Designing a nanobody against a minor tail protein

The surface this nanobody covers on its target, a minor tail protein or possibly one domain of it, consists of β-strands and their adjoining loops. Small, hydrophobic and polar side chains lie close together here, alongside exposed backbone groups.

Target sequence: MADLHKRSVQEAVNLSVGGGWSVATVATHGGTSNTDTIHFSLDENTSQIGVYSAVELFFNFATSATDVTVGNDMILPAETLVFIAVPRGLGSTIVFNHLGKGSAGAVRIVEI

Starting nanobody: EVQLVESGGGLVQAGGSLRLSCVASGITIKGRPMAWYRQPPGNERDWVATIDIHGPLYADSVKGRFTVSRDNAKNTLYLQMNSLEPEDTATYYCWDQEDMIWGQGTLVTVSS

Predicted complex (target, then binder):
């Protein structure tokens, strides 16, 4: 019998809420300067994002397009789907700013 | 093979306007995150504007003066630049975020 009960917590939270998941936004990182930061403005109703990155990914949430600061900003592991709560307390306009570490690699982002 | 070809650059007096075009081939730009960057002479490239599923996002330095848009039927990305300043002098590049493909650039020179 197939082991259908060993799904990850991330797979268990893939269920659509309300209008469903957004279309995935894709970005490919190749540069490592803070000014190579990619800026993704989130919908005002987005409460969570799912992020899958081929490379380790520095990120921040800000109220504007804001370059990543590698020494200060958080990092996500490569090749791992991570769900992150959007800090709605910052305001109605929230930008997910992200920068890849190392070689070129794609990032996929969905809004929930 | 993805190719991006910019055009529309030139010499313009301060306060003037230019419209840059970026014709894409090898991809369909509809719904695809695309961006404009610029590289001032002797400086690092700077992000100018992005257009994705939520519409446009602008760098503070160009907000209110520049407008990014696209014509899906022509597979073309546009940058309308109004109220140009000498500080806007740069080579402007179209960028495909998903595949990390750059165009060859188009030079904009703003004279005082």
């Amino acid at each position: 019998m197939a082991d259908l009960h060993k799904r990850s917590v991330q797979e268990a939270v893939n269920l659509s809420v309300g209008g469903g998941w957004s279309v995935a936004t894709v970005a490919t990182h190749g540069g490592t300067s803070n000014t190579d930061t990619i800026h993704f403005s989130l919908d005002e109703n987005t409460s969570q994002i799912g992020v899958y990155s081929a490379v380790e990914l520095f990120f921040n949430f800000a109220t504007s397009a804001t370059d990543v600061t590698v020494g200060n900003d958080m990092i996500l592991p490569a090749e791992t789907l991570v769900f992150i709560a959007v800090p709605r307390g910052l305001g109605s306009t929230i930008v997910f700013n992200h920068l890849g570490k190392g070689s070129a690699g794609a990032v996929r982002i969905v809004e929930i | 093979e993805v190719q991006l070809v910019e055009s529309g650059g030139g010499l313009v007096q301060a306060g003037g306007s230019l419209r840059l075009s970026c014709v894409a081939s090898g991809i369909t730009i509809k719904g695809r995150p695309m961006a404009w960057y610029r590289q001032p002479p002797g400086n690092e490239r700077d992000w100018v504007a992005t257009i994705d599923i939520h519409g446009p996002l602008y760098a503070d330095s160009v907000k209110g003066r520049f407008t990014v848009s696209r014509d899906n039927a022509k597979n073309t990305l546009y940058l309308q630049m109004n109220s140009l300043e000498p500080e806007d002098t740069a080579t402007y590049y179209c960028w495909d975020q998903e595949d990390m493909i750059w165009g060859q650039g188009t030079l904009v020179t703003v004279s005082s």

Residues are numbered sequentially along each chain, without an antibody numbering scheme. All structures and changes in binding described here come from computation, and none has been observed experimentally.

Initially, the binder's CDR2 loop lies over target residues H39 to D43 and reaches target E111. CDR3 follows target V26 to G30 and touches target I38, while framework residue W47 rests against target H39 and A65. Each trial mutates the template, meaning the best design so far. Mutated positions always belong to the binder.

Trial 1. With I53L and E98N, the complex is predicted to be far more loosely bound. In the template, I53 of CDR2 only grazes target V23, T25 and E111, while E98 of CDR3 lies against target V26 and hydrogen-bonds through its backbone to target T28. Asparagine is shorter and uncharged, and leucine branches differently from isoleucine. The variant cannot be placed reliably, and neither mutation can be blamed separately.

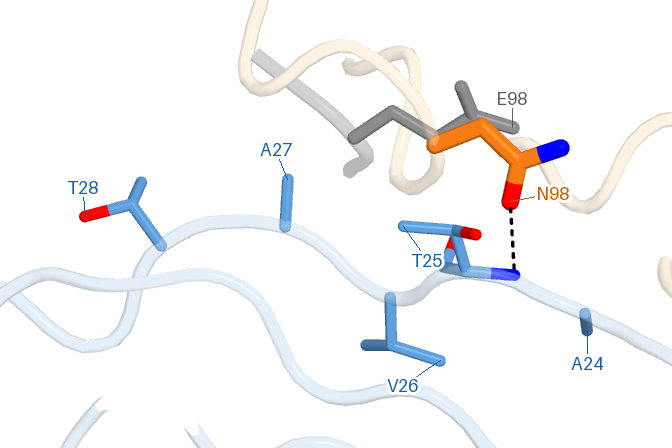
E98N near target A24 to T28, with the old side chain gray, the new one orange and target residues blue. Only one of the repeated predictions is pictured each time, with dashes for its possible hydrogen bonds; the text goes by what most predictions agree on, which may be fewer bonds.

Trial 2. For G55R, the model expects binding to fall. G55 in CDR2 has no lasting contact with the target, and the arginine variant has no dependable position. Glycine allows backbone shapes that other residues resist, so this loop may accommodate the replacement poorly.

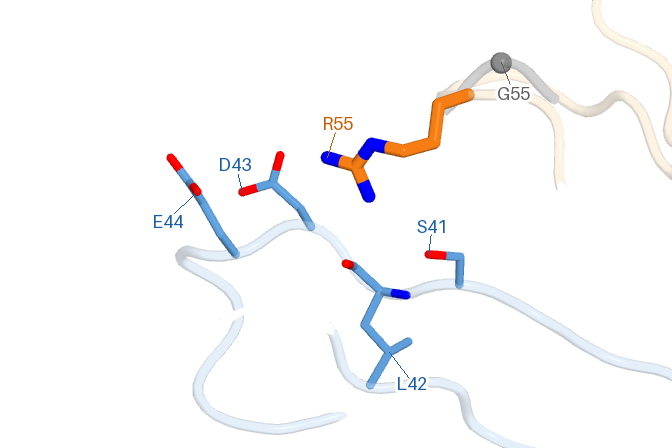
G55R, overlaid on the template's pose, beside target S41 to E44.

Trial 3. Here D99S is examined, and predicted binding is diminished. D99 in CDR3 only brushes target T28, and the serine variant's placement is uncertain. So light a contact does not explain the loss; the aspartate may instead help shape its own loop.

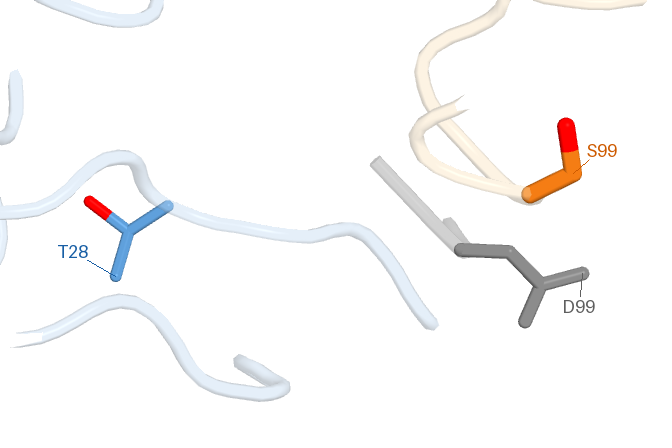
D99S beside target T28.

Trial 4. The next mutations are D52P and M100E, and computed binding worsens greatly. Binder D52 sits against target F40, and binder M100 stretches across target T28, H29 and G30. Proline restricts the CDR2 backbone, while glutamate puts a charge in place of a hydrophobic chain. Either could matter, and no trustworthy arrangement emerges.

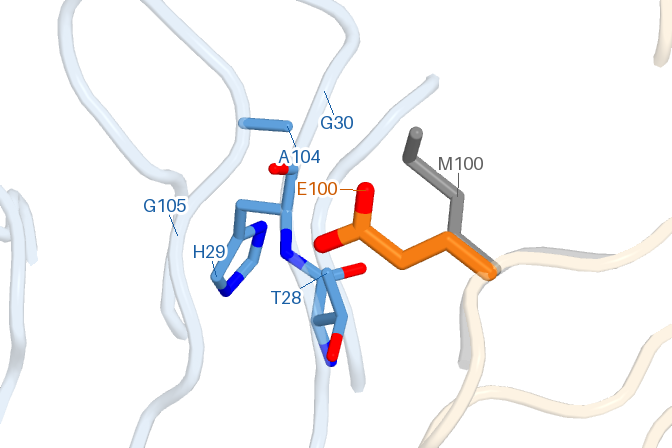
M100E, overlaid on the template's pose, near target T28, H29 and G30.

Trial 5. Assuming the binder acquires M100D, the complex is expected to be about as stable as before. The shorter aspartate still touches target T28 but no longer reaches H29 or G30. Methionine's extra reach therefore seems dispensable, and a negative charge is tolerable here. The template does not change.

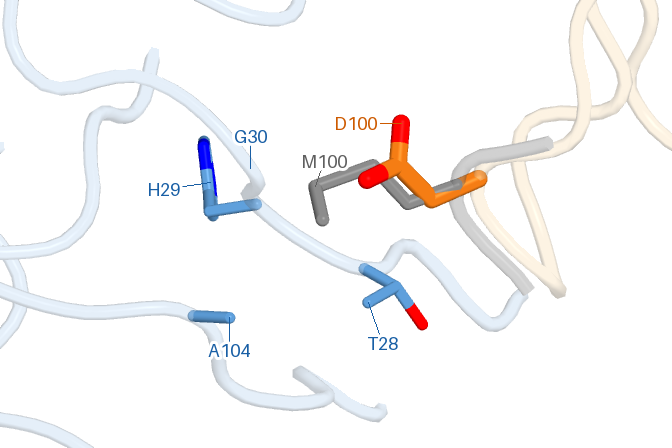
M100D near target T28, H29 and G30.

Trial 6. With D99T and M100L, the modelled complex seems much more loosely bound. Both new side chains are branched, and they replace CDR3 residues that meet the target around T28. The variant's contacts cannot be read reliably. Losing D99 is a plausible cause, given trial 3, but leucine may contribute too.

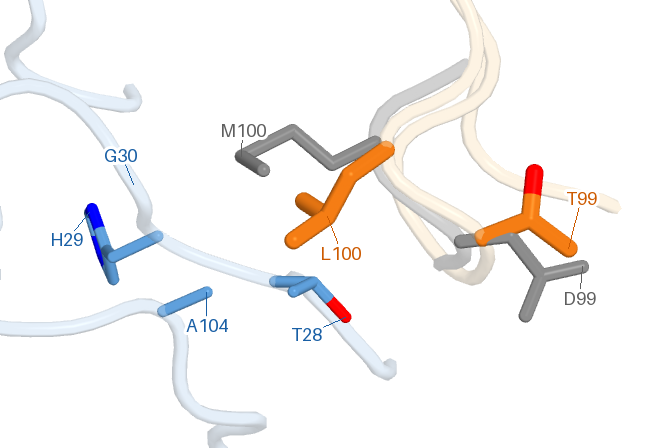
M100L and D99T, overlaid on the template's pose, near target T28 to G30.

Trial 7. For D52E and D99L, the model expects binding to drop. Glutamate lengthens the acid lying against target F40, and leucine makes the position near target T28 hydrophobic. Again the binder is not placed with confidence, and the two effects cannot be separated.

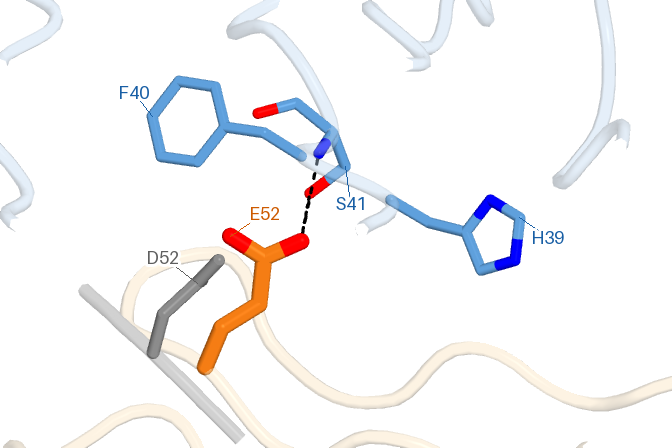
D52E beside target H39, F40 and S41.

Trial 8. Here G55R is examined together with P56T, and predicted binding is enhanced. Neither original residue holds a steady contact. R55 now lies against target S41 and hydrogen-bonds to it and to the backbone of target L42. Binder D52 also gains hydrogen bonds to the side chain and backbone of target S41. T56 stays clear of the target, yet G55R alone was unfavorable, so replacing the rigid proline probably lets CDR2 present the arginine. P56T is not tested alone. Both mutations enter the template.

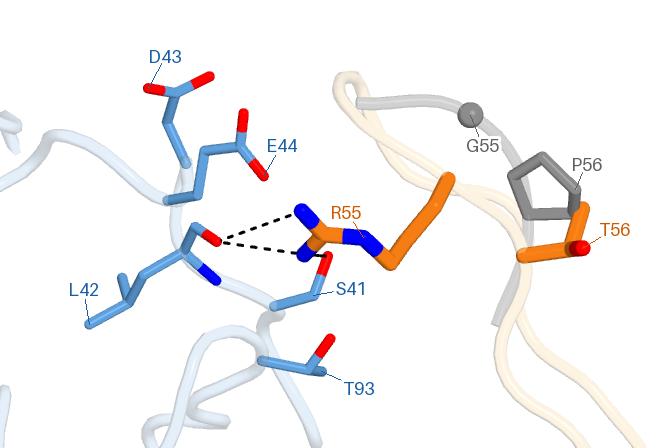
G55R and P56T near target S41 to E44 and T93.

Trial 9. The next mutation is K30G, and computed binding holds about level. Neither lysine nor glycine at this CDR1 position engages the target steadily. Nearby binder P33 comes to rest on target T25, without evident benefit. The template keeps K30.

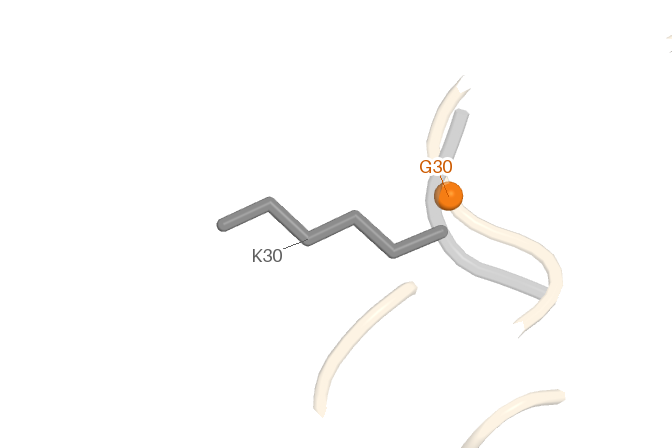
K30G, with no target residue close enough to be drawn.

Trial 10. Assuming the binder acquires I53R, the complex is expected to be far less stable. I53 lightly touches target T25, F40 and E111. Arginine might seem a natural partner for that glutamate, but the variant has no credible docking position. A long, charged chain may fit poorly where a compact hydrophobic one sat.

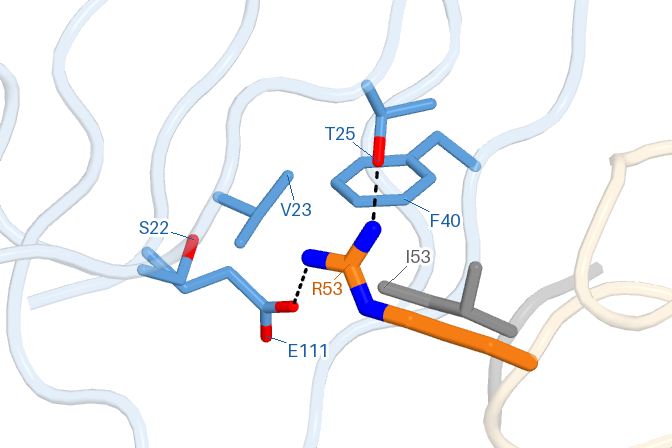
I53R near target T25, F40 and E111.

Trial 11. With M100A, the complex is predicted to be more tightly bound. Alanine keeps the contact with target T28 and gives up H29 and G30, while binder Q97 regains a hydrogen bond to the target V26 backbone that it had in the starting design. A smaller side chain may let CDR3 settle against the strand, although shortening it to aspartate brought no gain in trial 5. M100A joins the template.

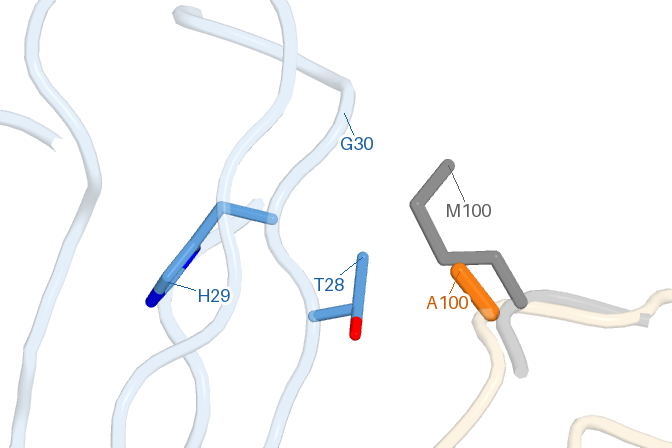
M100A beside target T28, H29 and G30.

Trial 12. For D52P, the model expects binding to fall sharply. In this template D52 both touches target F40 and hydrogen-bonds to target S41. Proline has no polar side chain for such bonds and may distort CDR2, and the variant's placement is unreliable. This mutation alone could therefore have been enough to cause the loss in trial 4.

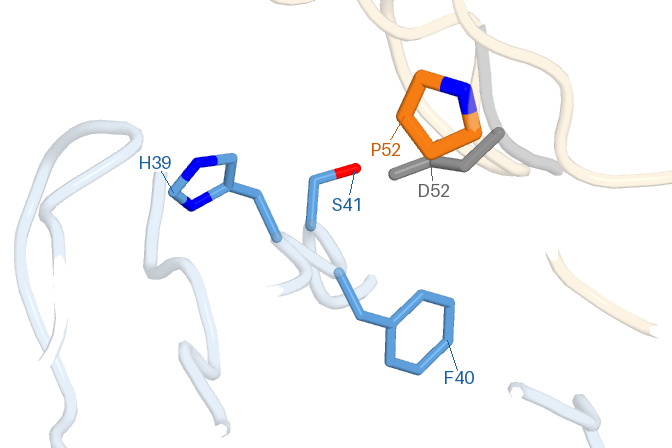
D52P, overlaid on the template's pose, beside target H39, F40 and S41.

Trial 13. Here L57F and E98Y are examined, and predicted binding is diminished. In CDR2, F57 keeps leucine's contacts with target H39 and S41 but trades V95 for A65. Y98 moves to target A24 and T25, losing glutamate's contact with V26 and the backbone bond to T28. Binder Y37, E44 and R45 gain hydrogen bonds to target T37, S33 and T35, respectively, but binder D52 leaves target F40, and binder Q97 leaves target V26 and A27. The nanobody appears to shift, and the new bonds seem not to compensate.

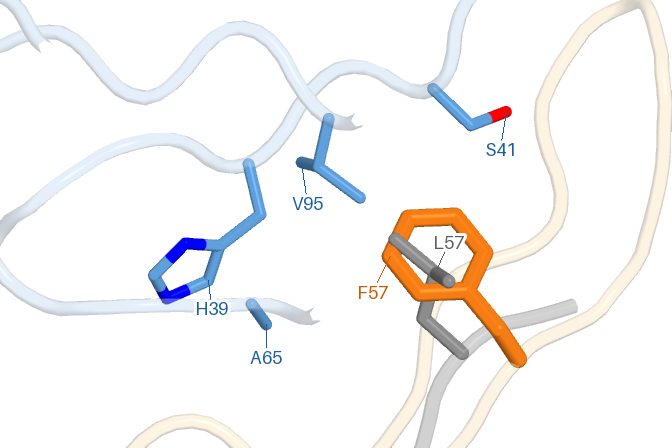
L57F among target H39, S41, A65 and V95.

Trial 14. The next mutations are I53Y and Q97V, and computed binding worsens greatly. Binder I53 now lies against target F40. Binder Q97 touches target A27 and I38 and hydrogen-bonds to the backbone of target V26 and T28. Tyrosine adds bulk, and valine removes a polar amide and shortens the reach. With no reliable structure, the loss cannot be assigned to either.

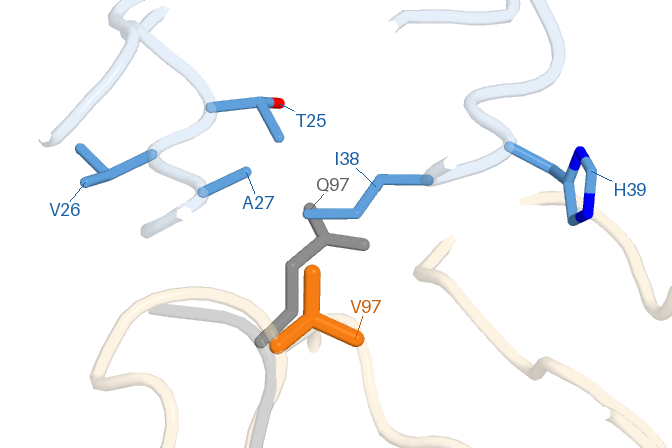
Q97V near target V26, A27 and I38.

Trial 15. Assuming the binder acquires E98Y alone, the complex is expected to be far less stable. Tyrosine rests on target T25, abandoning V26 and the bond to T28, and the wider gains and losses of trial 13 recur. E98Y is thus sufficient for that shift, and L57F seems if anything to have softened the loss. A side chain can evidently disturb a backbone hydrogen bond, perhaps by displacing its loop.

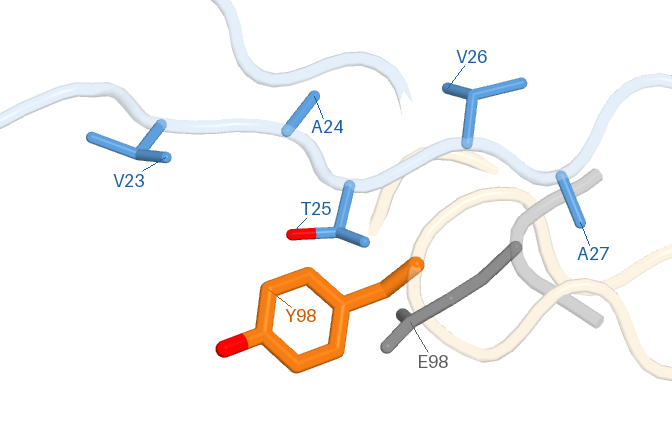
E98Y beside target V23 to A27.

Trial 16. With W95Y and E98L, the modelled complex seems much more loosely bound. In CDR3, Y95 retains tryptophan's contact with target I38, but L98 only skims target V26 and A27 and lacks the bond to T28. The same framework bonds appear as in trial 15, and binder Q97 again leaves target V26 and A27. This resemblance points toward position 98, although the smaller ring at 95 may also cost something.

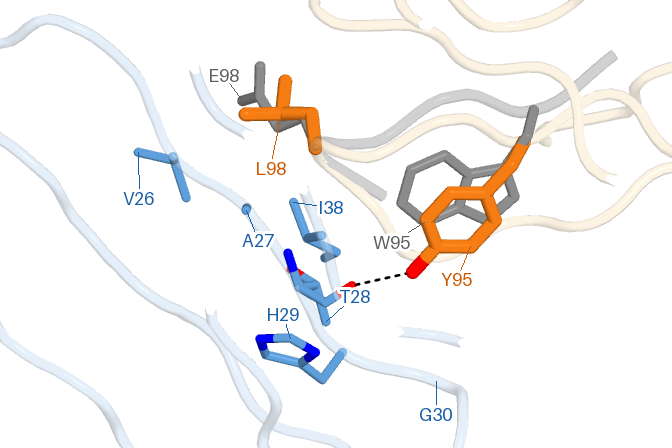
E98L and W95Y near target V26 to G30 and I38.

Trial 17. For R55T and D99K, the model expects binding to decline. R55 touches target S41 and T93 and hydrogen-bonds to S41 and L42, whereas the short threonine scarcely reaches S41. K99 brushes target T28 just as aspartate did. The lost arginine bonds offer the visible explanation, but the charge reversal at 99 may share responsibility.

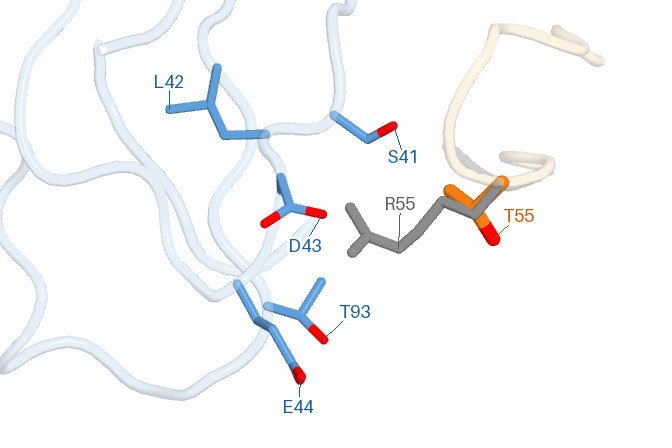
R55T near target S41 to E44 and T93.

Trial 18. Here K30G and A100D are examined, and predicted binding is enhanced. Binder position 30 still makes no steady contact. D100 keeps the contact with target T28 and adds a hydrogen bond to target N34, which alanine's side chain cannot make. In the framework, R45 hydrogen-bonds to target N34 and forms a salt bridge with target D36, which binder Y37 also touches. These gains seem to outweigh binder Q97's loss of target V26 and A27, and the backbone bonds to target T28 survive. G30 and D100 were each neutral in earlier templates, so neither earns sole credit. Both are carried forward.

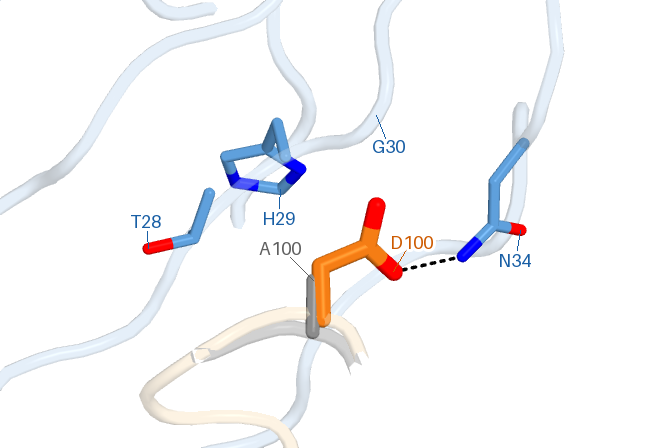
A100D near target T28, H29, G30 and N34.

Trial 19. The mutations here are Q97L and E98Y, and computed binding worsens greatly. Together they replace the CDR3 residues that bond to target T28 and touch target I38 and V26. The variant cannot be positioned with confidence. E98Y was already costly alone, so the effect of Q97L remains unknown.

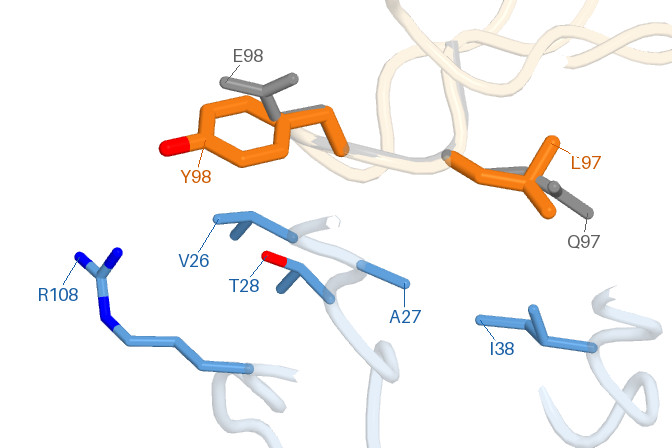
Q97L and E98Y, overlaid on the template's pose, near target V26 to T28 and I38.

The best design overall comes from trial 18 and differs from the start by K30G, G55R, P56T and M100D. It is predicted to bind far better than the starting nanobody, though its modelled interface is only moderately certain.

Final nanobody: EVQLVESGGGLVQAGGSLRLSCVASGITIGGRPMAWYRQPPGNERDWVATIDIHRTLYADSVKGRFTVSRDNAKNTLYLQMNSLEPEDTATYYCWDQEDDIWGQGTLVTVSS

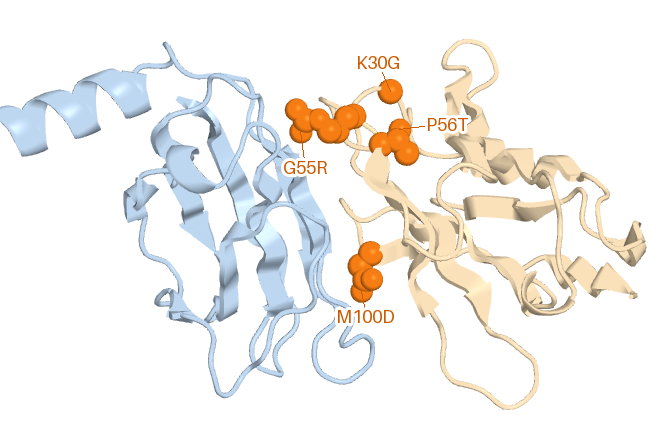
The final complex, with the target pale blue, the binder pale orange and side chains that differ from the start as orange spheres.

For this target, the predictions favor hydrogen bonding around target S41 and T28. In CDR2, that means a short acid at 52 and a long hydrogen-bond donor at 55, with R55 accompanied by T56 rather than proline. In CDR3, they favor keeping Q97 and E98, whose backbones bond to target T28. Position 100 suits a small residue, with aspartate reaching target N34 in the design that also carries K30G, while framework R45 pairs with target D36. Binder H54 bonds to target D43 and E111, and binder W47, L57 and W95 supply hydrophobic contact, though none of these is varied alone.

The predictions argue against proline at 52, arginine at 53 and tyrosine at 98. Every variant replacing D52, I53, Q97, E98 or D99 is predicted to bind less well, often with a second mutation involved, so even the lightly contacting I53 and D99 appear worth preserving.